Researcher: The target is the bacterial arsenical resistance operon trans-acting repressor ArsD.

Target sequence: MTELTVFDPPQCCSTGVCGPSVDPKLSKLAADLDWVKKQGVSVIRYNLSQQPGAFVENATVKDILQRRGEDALPVFLVDGEVMSQGSYPDRQALAAWVGIKAESADTESAGGCGGNDQSPGSGCC

Starting antibody Fv: VH: QVQLVQSGAEVKKPGASVKVSCKGSGYTFTKYNYHWVRQAPGQRLEWIGEINPKNGNTKYNQKFKGRVTLTVDISASTAYMELSSLRSEDTAVYYCARSTNPDSDYKPIDIWGQGTLVTVSS VL: DVVMTQSPLSLPVTPGEPASISCRSSQSLQLVPGLNFLNWYLQKPGQSPQLLIYGASNRASGVPDRFSGSGSGTDFTLKISRVEAEDVGVYYCMQDLLSPRTFGQGTKVEIK

Backbone model:
């Protein structure tokens, strides 16, 4: 089973939204990670203020933080390999990293949104 | 009550081995990592190593490389430290201690056993 | 190995007076600003060590508020605002960031 591990910057809670302020990037990320999890991918999130021990136990993440500080967060790992740091991926990037595809429809025959890797002139709407 | 109870004092000769046990009770044994720390007479505390009971992963202080083995018996809720090729400078009180699992909140060493005196003399 | 140096090594105090113990590490214990992996333990006479402070400044459960910790990077301080007779023993700082984990020499606090 593919494992996606996310090391989040300090926040009020690990689910992405705390208090009256909402960063749209955090809300979108939380939704996209929930979608990835529903596809059968193991998704684990650590928050620096809540689980600092996890950041020390991962030698790669510890080294990144010691060199770049908090600006390196969030850090995304798939099966222990760093996929990104310091930025928020979109759903397509997450899907590509873990080897899943968004549901698609045959754009040539159905006329709808979607695509297969064999669709010659059409992509997702 | 949450506690760590260690095996009794040992007297050993140089070159022998010792195995100290540390039984946890009053909590879920597998939710914690187990540390071993020793204190020779008049000396500072010295960290020996750590074991995660869920996966068996160990970390050792390189000072003890090749002489120390940390193990666990989950069914008995017991951690063990075995130290071989004993020398007189290994005479110390040996403590086991627990820290929270790294998947929980911050993980300091919080609970210590009562200590086990190991005396190495000829 | 990270060397932890405590000062003073012996601290005679009068009950009711403040006490302060310094701990210096040979390497930074800071992972990021505001997050330092430095713990304080008290070993009372004839007992095992007990946790007082973790993460430089957080009191462990059940520890009286007369104990406080401060500092960052390589320099840390434990303060006791008013020493009580039950506070006697040896105080150790410990770093929890780098392998192997290491302790200071200890500071013996005793009533004079």
């Amino acid at each position: 089973m593919t494992e996606l591990t996310v090391f989040d910057p300090p926040q009020c809670c690990s689910t992405g939204v705390c208090g009256p302020s909402v960063d749209p990037k955090l809300s979108k990320l939380a939704a996209d990670l929930d979608w990835v999890k529903k596809q059968g991918v193991s998704v684990i999130r650590y928050n620096l203020s809540q689980q600092p021990g996890a950041f020390v136990e991962n030698a790669t993440v510890k080294d990144i933080l010691q060199r770049r500080g908090e600006d390196a967060l969030p850090v995304f790992l798939v099966d222990g390999e760093v996929m990104s740091q310091g930025s928020y991926p979109d759903r397509q990037a997450l899907a590509a990293w873990v080897g899943i595809k968004a549901e698609s429809a045959d754009t040539e025959s159905a006329g709808g949104c979607g695509g297969n890797d064999q669709s010659p002139g059409s992509g997702c709407c | 009550q949450v506690q760590l109870v260690q095996s009794g004092a040992e007297v050993k000769k140089p070159g022998a081995s010792v195995k100290v046990s540390c039984k946890g009770s009053g909590y879920t044994f597998t939710k914690y990592n187990y540390h071993w720390v020793r204190q020779a007479p008049g000396q500072r505390l010295e960290w020996i190593g750590e074991i995660n009971p869920k996966n068996g992963n160990t970390k050792y202080n390189q000072k003890f490389k090749g002489r120390v083995t940390l193990t666990v018996d989950i069914s008995a809720s017991t951690a063990y430290m075995e130290l071989s090729s004993l020398r007189s400078e290994d005479t110390a009180v040996y403590y086991c201690a627990r820290s929270t699992n790294p998947d929980s909140d911050y993980k300091p060493i919080d609970i210590w056993g009562q200590g086990t005196l190991v005396t190495v003399s000829s | 190995d990270v060397v932890m140096t405590q000062s003073p090594l012996s601290l005679p105090v009068t009950p009711g007076e403040p006490a302060s113990i310094s701990c210096r590490s040979s390497q930074s214990l800071q992972l990021v600003p505001g997050l330092n992996f430095l713990n304080w333990y008290l070993q009372k006479p004839g007992q095992s060590p007990q946790l007082l402070i973790y993460g430089a400044s957080n009191r462990a459960s059940g520890v009286p508020d007369r104990f406080s910790g401060s500092g960052s990077g390589t320099d840390f301080t434990l303060k006791i605002s008013r020493v009580e007779a039950e506070d006697v023993g040896v105080y150790y700082c410990m770093q929890d960031l780098l392998s192997p984990r290491t302790f200071g020499q200890g500071t013996k606090v005793e009533i004079k």

Modeller: Every structure and outcome here is a model's prediction, and none has been measured experimentally.

Researcher: Numbering each chain sequentially, does heavy Tyr106→Leu make this a better binder?

Modeller: No, it is predicted to be a worse one. In CDR-H3, the tyrosine rests against target Pro52, and with leucine the model cannot place the antibody reliably. Aromatic rings stack well on proline, so the loss of that flat face is a plausible cause. The starting design remains the current lead.

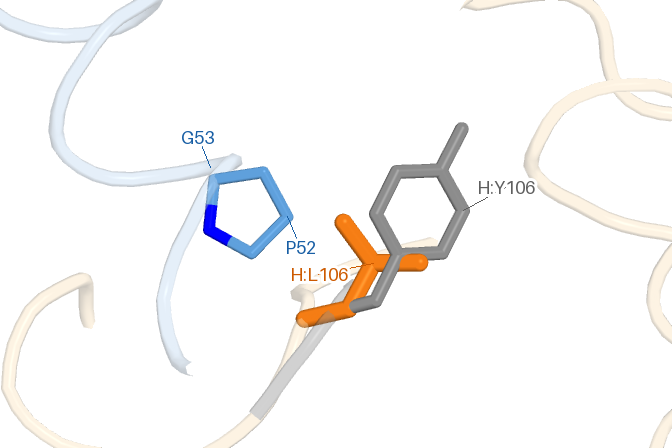
Heavy Tyr106→Leu, with the old side chain in gray, the new one in orange, and target Pro52 and Gly53 in blue. In every panel, a dashed line is a polar contact in that particular model; the text counts only contacts that most of the models share.

Researcher: Is the effect of light Leu97→Phe on affinity positive, negative, or null?

Modeller: Strongly positive, by prediction. This CDR-L3 leucine touches target Val56 and makes a backbone hydrogen bond to target Lys62. Phenylalanine keeps both and also packs against target Lys62 and Gln66, although light Val32 loses touch with target Leu48. The larger ring probably covers the carbon-rich stems of those polar side chains. This mutant becomes the current lead.

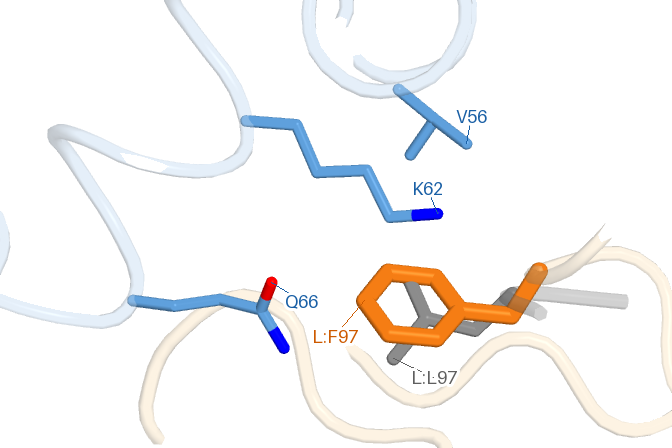
Light Leu97→Phe beside target Val56, Lys62 and Gln66.

Researcher: What happens to binding if we go with heavy Asn33→Asp/Pro102→Arg?

Modeller: Predicted binding gets weaker. Heavy Asn33, in CDR-H1, has no stable target contact, while aspartate puts a negative charge near target Glu57, which may repel it. Heavy Pro102, in CDR-H3, only grazes target Gln51 in the current lead, and arginine finds no lasting partner. Either edit could be responsible, and neither is kept.

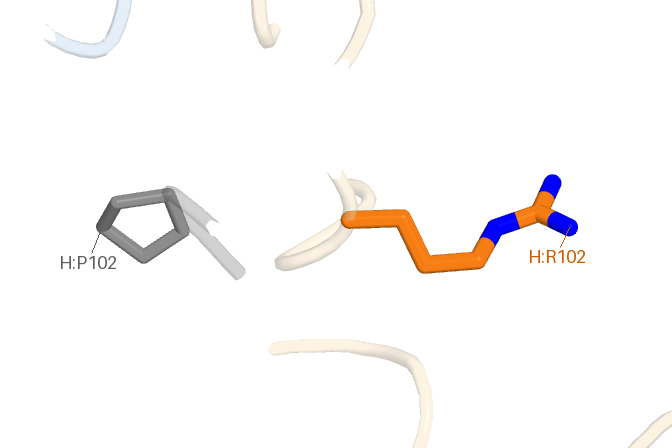
Heavy Pro102→Arg, with the earlier binder superimposed on the new pose.

Researcher: Does light Gln30→Thr/Phe97→Glu give us a better binder?

Modeller: No, a far worse one in the model. Light Gln30, in CDR-L1, brushes target Gln66, and threonine holds no contact. Light Glu97 forms a salt bridge with target Lys62 and still lies against it, but the ring's contacts with target Val56 and Gln66 disappear, as does the backbone hydrogen bond. A charge pair seems a poor trade for that packing, though the edits aren't separated. Both are dropped.

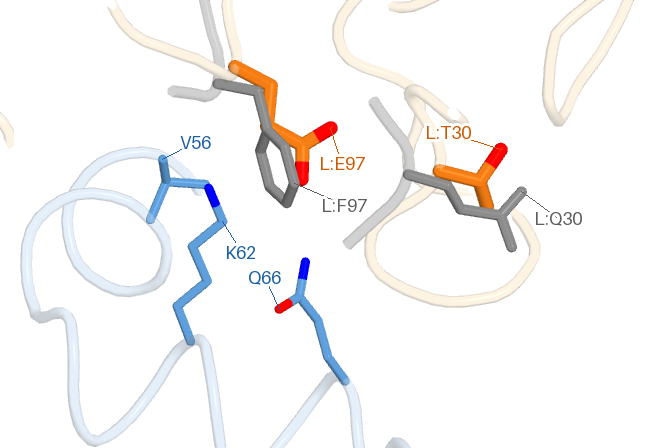
Light Gln30→Thr/Phe97→Glu with target Val56, Lys62 and Gln66.

Researcher: Is light Pro33→Lys/Leu35→Ile positive, negative, or null for affinity?

Modeller: Null, as computed. Both sit in CDR-L1. Lysine, like the proline it replaces, only skims target Glu70, with no salt bridge despite the opposite charges. Isoleucine takes over leucine's contacts with target Leu48 and Pro52. The current lead stands.

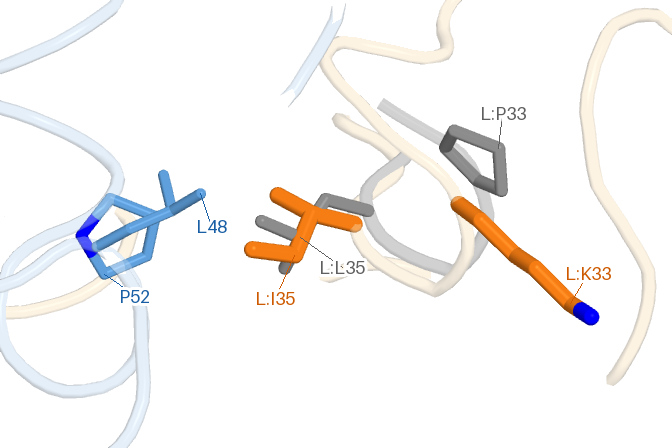
Light Pro33→Lys/Leu35→Ile with target Leu48 and Pro52.

Researcher: What happens with light Leu35→Ile alone?

Modeller: Nothing really; predicted binding is roughly unchanged. Isoleucine keeps the contact with target Leu48 but loses target Pro52. Elsewhere, light Leu31 reaches target Val56, and heavy Tyr106 gains a backbone-to-backbone hydrogen bond with target Gln50. These shifts may offset one another. The edit isn't carried forward.

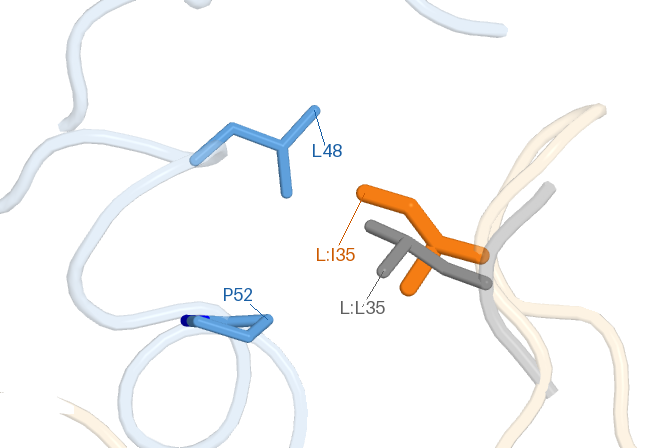
Light Leu35→Ile next to target Leu48 and Pro52.

Researcher: Does light Phe37→Pro improve the binder?

Modeller: No, it is predicted to be much worse. This CDR-L1 phenylalanine lies across target Pro52 and Val56, and the mutant has no dependable bound arrangement. Proline removes a broad hydrophobic surface and restricts the backbone, so it could both strip away packing and distort the loop. Phenylalanine stays.

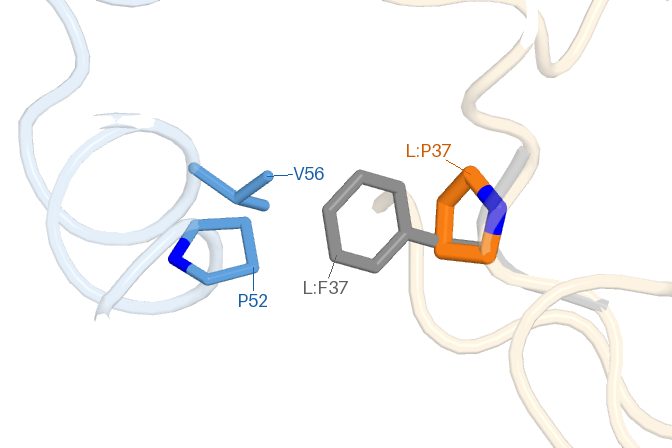
Light Phe37→Pro, overlaid on the earlier design's pose, with target Pro52 and Val56.

Researcher: Is the effect of light Leu35→Trp positive, negative, or null?

Modeller: The modelled effect is null. Tryptophan retains leucine's contacts with target Leu48 and Pro52 and adds target Ser49. There seems to be room for a large ring, but little to gain from it once that hydrophobic patch is covered. The current lead is unchanged.

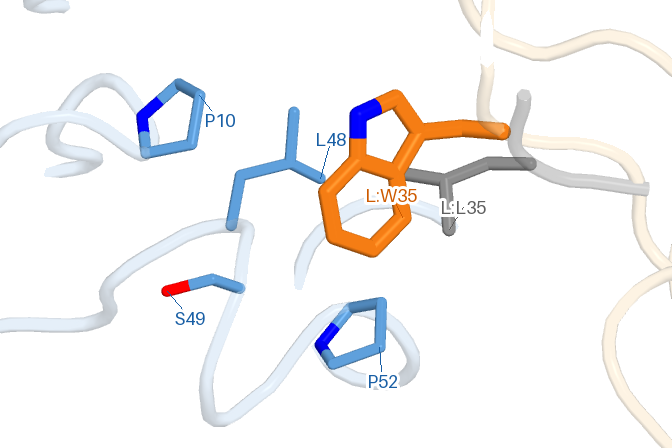
Light Leu35→Trp with target Pro10, Leu48, Ser49 and Pro52.

Researcher: What happens to binding with heavy Lys107→Tyr?

Modeller: It is predicted to improve. Neither residue at this CDR-H3 position has a persistent target contact. Neighbouring heavy Tyr106 gains the backbone hydrogen bond to target Gln50, but that also appears in mutants with no benefit, so the contacts don't explain the result. This mutant is now the current lead.

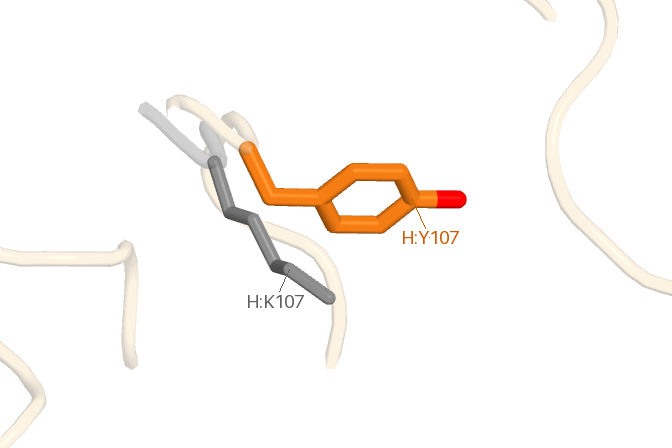
Heavy Lys107→Tyr, with no target residue near enough to show.

Researcher: On that background, does light Leu35→Ile make a better binder?

Modeller: No, the prediction is about the same. Isoleucine again holds target Leu48 and lets go of target Pro52, while light Leu31 picks up target Val56 and light Phe37 picks up target Gly53. The two similarly sized hydrophobic residues look interchangeable, and the current lead keeps leucine.

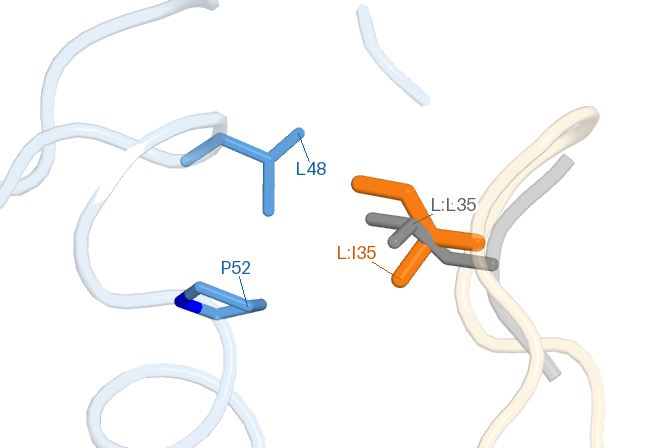
Light Leu35→Ile shown with target Leu48 and Pro52.

Researcher: Is heavy Ser104→His positive, negative, or null for affinity?

Modeller: Null, according to the model. Serine and histidine both make only glancing contact with target Gln50 and Gln51. This CDR-H3 position probably lies at the rim, where the larger polar side chain finds nothing extra to hold. The edit is left out.

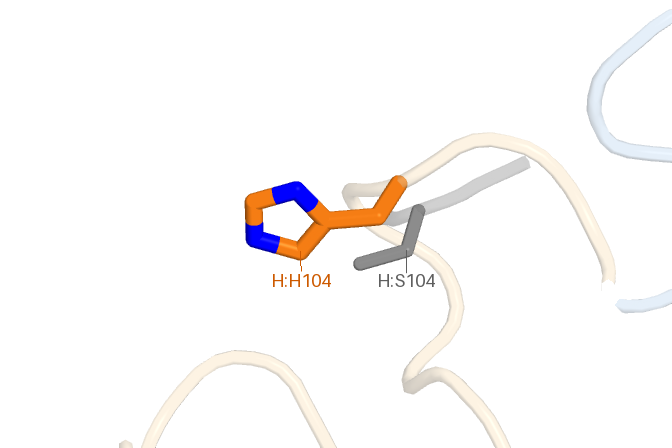
Heavy Ser104→His, with no target residue close enough to draw.

Researcher: What happens if we go with heavy Pro102→Arg/light Phe97→Thr?

Modeller: Binding is expected to get much weaker. In the current lead, heavy Pro102 sits against target Ala54 and Glu57, and light Phe97 covers target Val56, Lys62 and Gln66. The mutant cannot be positioned with confidence, so its contacts are unknown. Disturbing two packing sites together probably costs too much, but their shares can't be separated. Neither edit is retained.

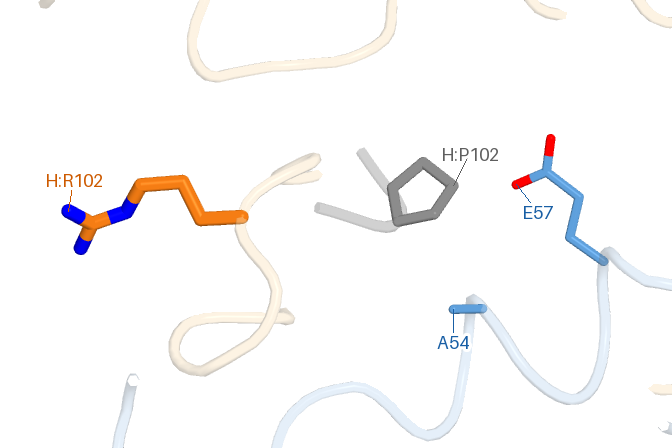
Heavy Pro102→Arg, overlaid on the earlier design's pose, with target Ala54 and Glu57.

Researcher: Does heavy Tyr107→Arg/light Leu35→Ile make this a better binder?

Modeller: Yes, it is predicted to. Where tyrosine has no stable partner, arginine lies against target Gly53 and forms a salt bridge with target Glu57. Light Ile35 keeps leucine's contacts with target Leu48 and Pro52. Among other shifts, heavy Asp105 gains a backbone hydrogen bond to target Gly53, while heavy Tyr106 loses its bond to target Gln50.

Since the isoleucine edit alone is neutral on the same background, arginine is the likely contributor. Charge alone seems insufficient, because lysine here makes no steady contact; arginine's longer reach and flat, charged tip may matter. Both edits enter the current lead.

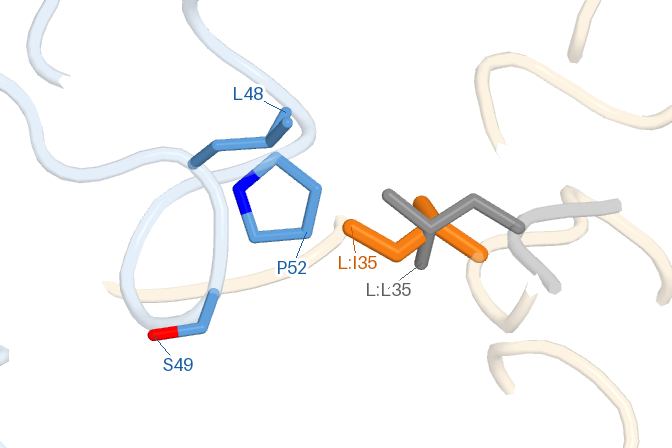
Light Leu35→Ile with target Leu48, Ser49 and Pro52.

Researcher: Is the effect of heavy Pro102→Ser positive, negative, or null?

Modeller: Negative, in the prediction. Proline now nestles against target Gly53 and Glu57, and serine holds neither. Heavy Asp103 also loses its hydrogen bond and packing with target Tyr46, and light Arg101 loses its salt bridge to target Glu57. Those wider losses suggest that proline's rigidity helps shape CDR-H3 and position its neighbours. Proline stays.

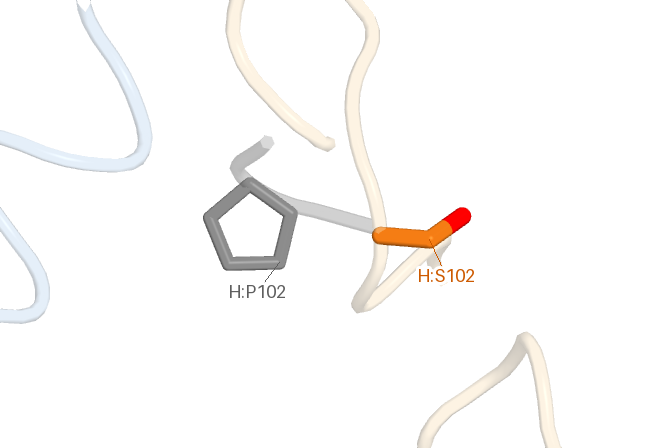
Heavy Pro102→Ser, with the earlier binder superimposed on the new pose.

Researcher: What happens to binding with heavy Tyr106→Phe/light Phe37→Trp?

Modeller: Computed binding gets far weaker. Heavy Tyr106 meets target Pro52, and light Phe37 meets target Pro52, Gly53 and Val56; with both replaced, no reliable complex emerges. Tryptophan may be too bulky, or the tyrosine hydroxyl may matter, and this pair alone can't tell us which. The current lead holds.

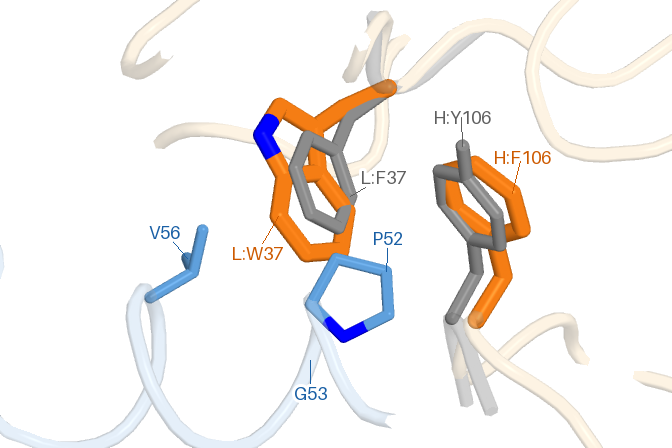
Heavy Tyr106→Phe/light Phe37→Trp, overlaid on the earlier design's pose, with target Pro52, Gly53 and Val56.

Researcher: Does heavy Tyr106→Phe/light Leu98→Phe make a better binder?

Modeller: No, it is modelled as about the same. Heavy Phe106 rests on target Pro52 as tyrosine does, and light position 98, in CDR-L3, only grazes target Lys62 with either side chain. The hydroxyl therefore looks dispensable, which points to light Trp37 as the likelier problem in the previous mutant. Neither edit is adopted.

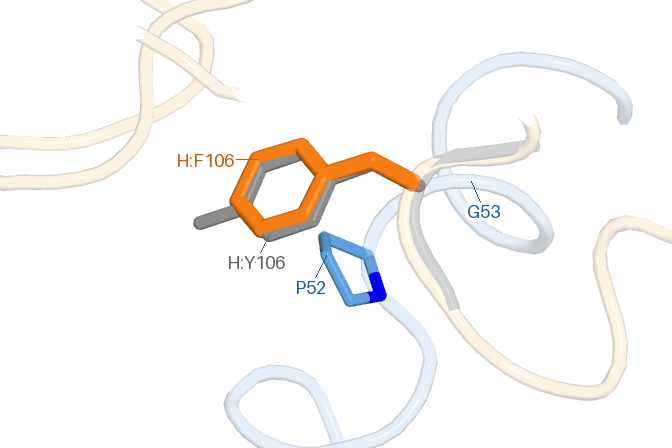
Heavy Tyr106→Phe beside target Pro52 and Gly53.

Researcher: Which design ranks best overall?

Modeller: The one carrying heavy Lys107→Arg/light Leu35→Ile/light Leu97→Phe relative to the start. It is predicted to bind far better than the starting design, and its interface is modelled with confidence.

Final sequence: VH: QVQLVQSGAEVKKPGASVKVSCKGSGYTFTKYNYHWVRQAPGQRLEWIGEINPKNGNTKYNQKFKGRVTLTVDISASTAYMELSSLRSEDTAVYYCARSTNPDSDYRPIDIWGQGTLVTVSS VL: DVVMTQSPLSLPVTPGEPASISCRSSQSLQLVPGINFLNWYLQKPGQSPQLLIYGASNRASGVPDRFSGSGSGTDFTLKISRVEAEDVGVYYCMQDFLSPRTFGQGTKVEIK

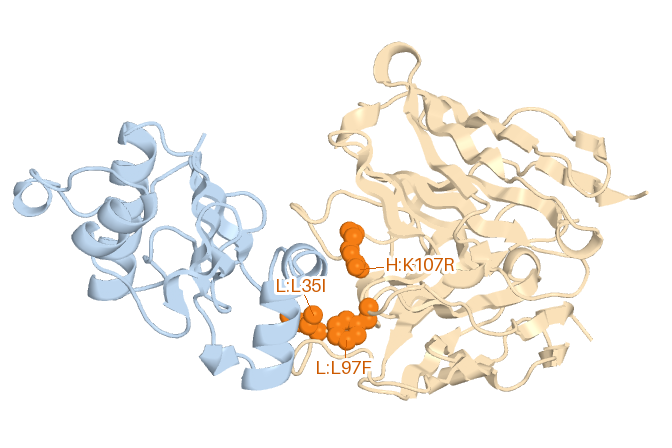
The whole final complex, with the target in pale blue, the binder in pale orange, and side chains that differ from the start as orange spheres.

Researcher: What does this target want from a binder?

Modeller: The predictions favor aromatic packing along the target's helical surface: tyrosine or phenylalanine at heavy 106 on target Pro52, phenylalanine at light 37 across target Pro52, Gly53 and Val56, and phenylalanine at light 97 against target Val56 and Lys62. Light Leu31 and Val32 extend the hydrophobic cover, as does light 35, where leucine, isoleucine and tryptophan fare alike.

They also favor positive charges that reach target Glu57, supplied by heavy Arg107, heavy Lys59 and light Arg101. Proline suits heavy 102, where it appears to support the hydrogen bond from heavy Asp103 to target Tyr46.

They disfavor leucine at heavy 106, serine at heavy 102 and proline at light 37. With less certainty, since the evidence comes from paired edits, they argue against tryptophan at light 37, small polar or acidic residues at light 97, arginine at heavy 102, and added negative charge near target Glu57. The edits at heavy 104, light 33 and light 98, which only skim the target, offer no predicted gain.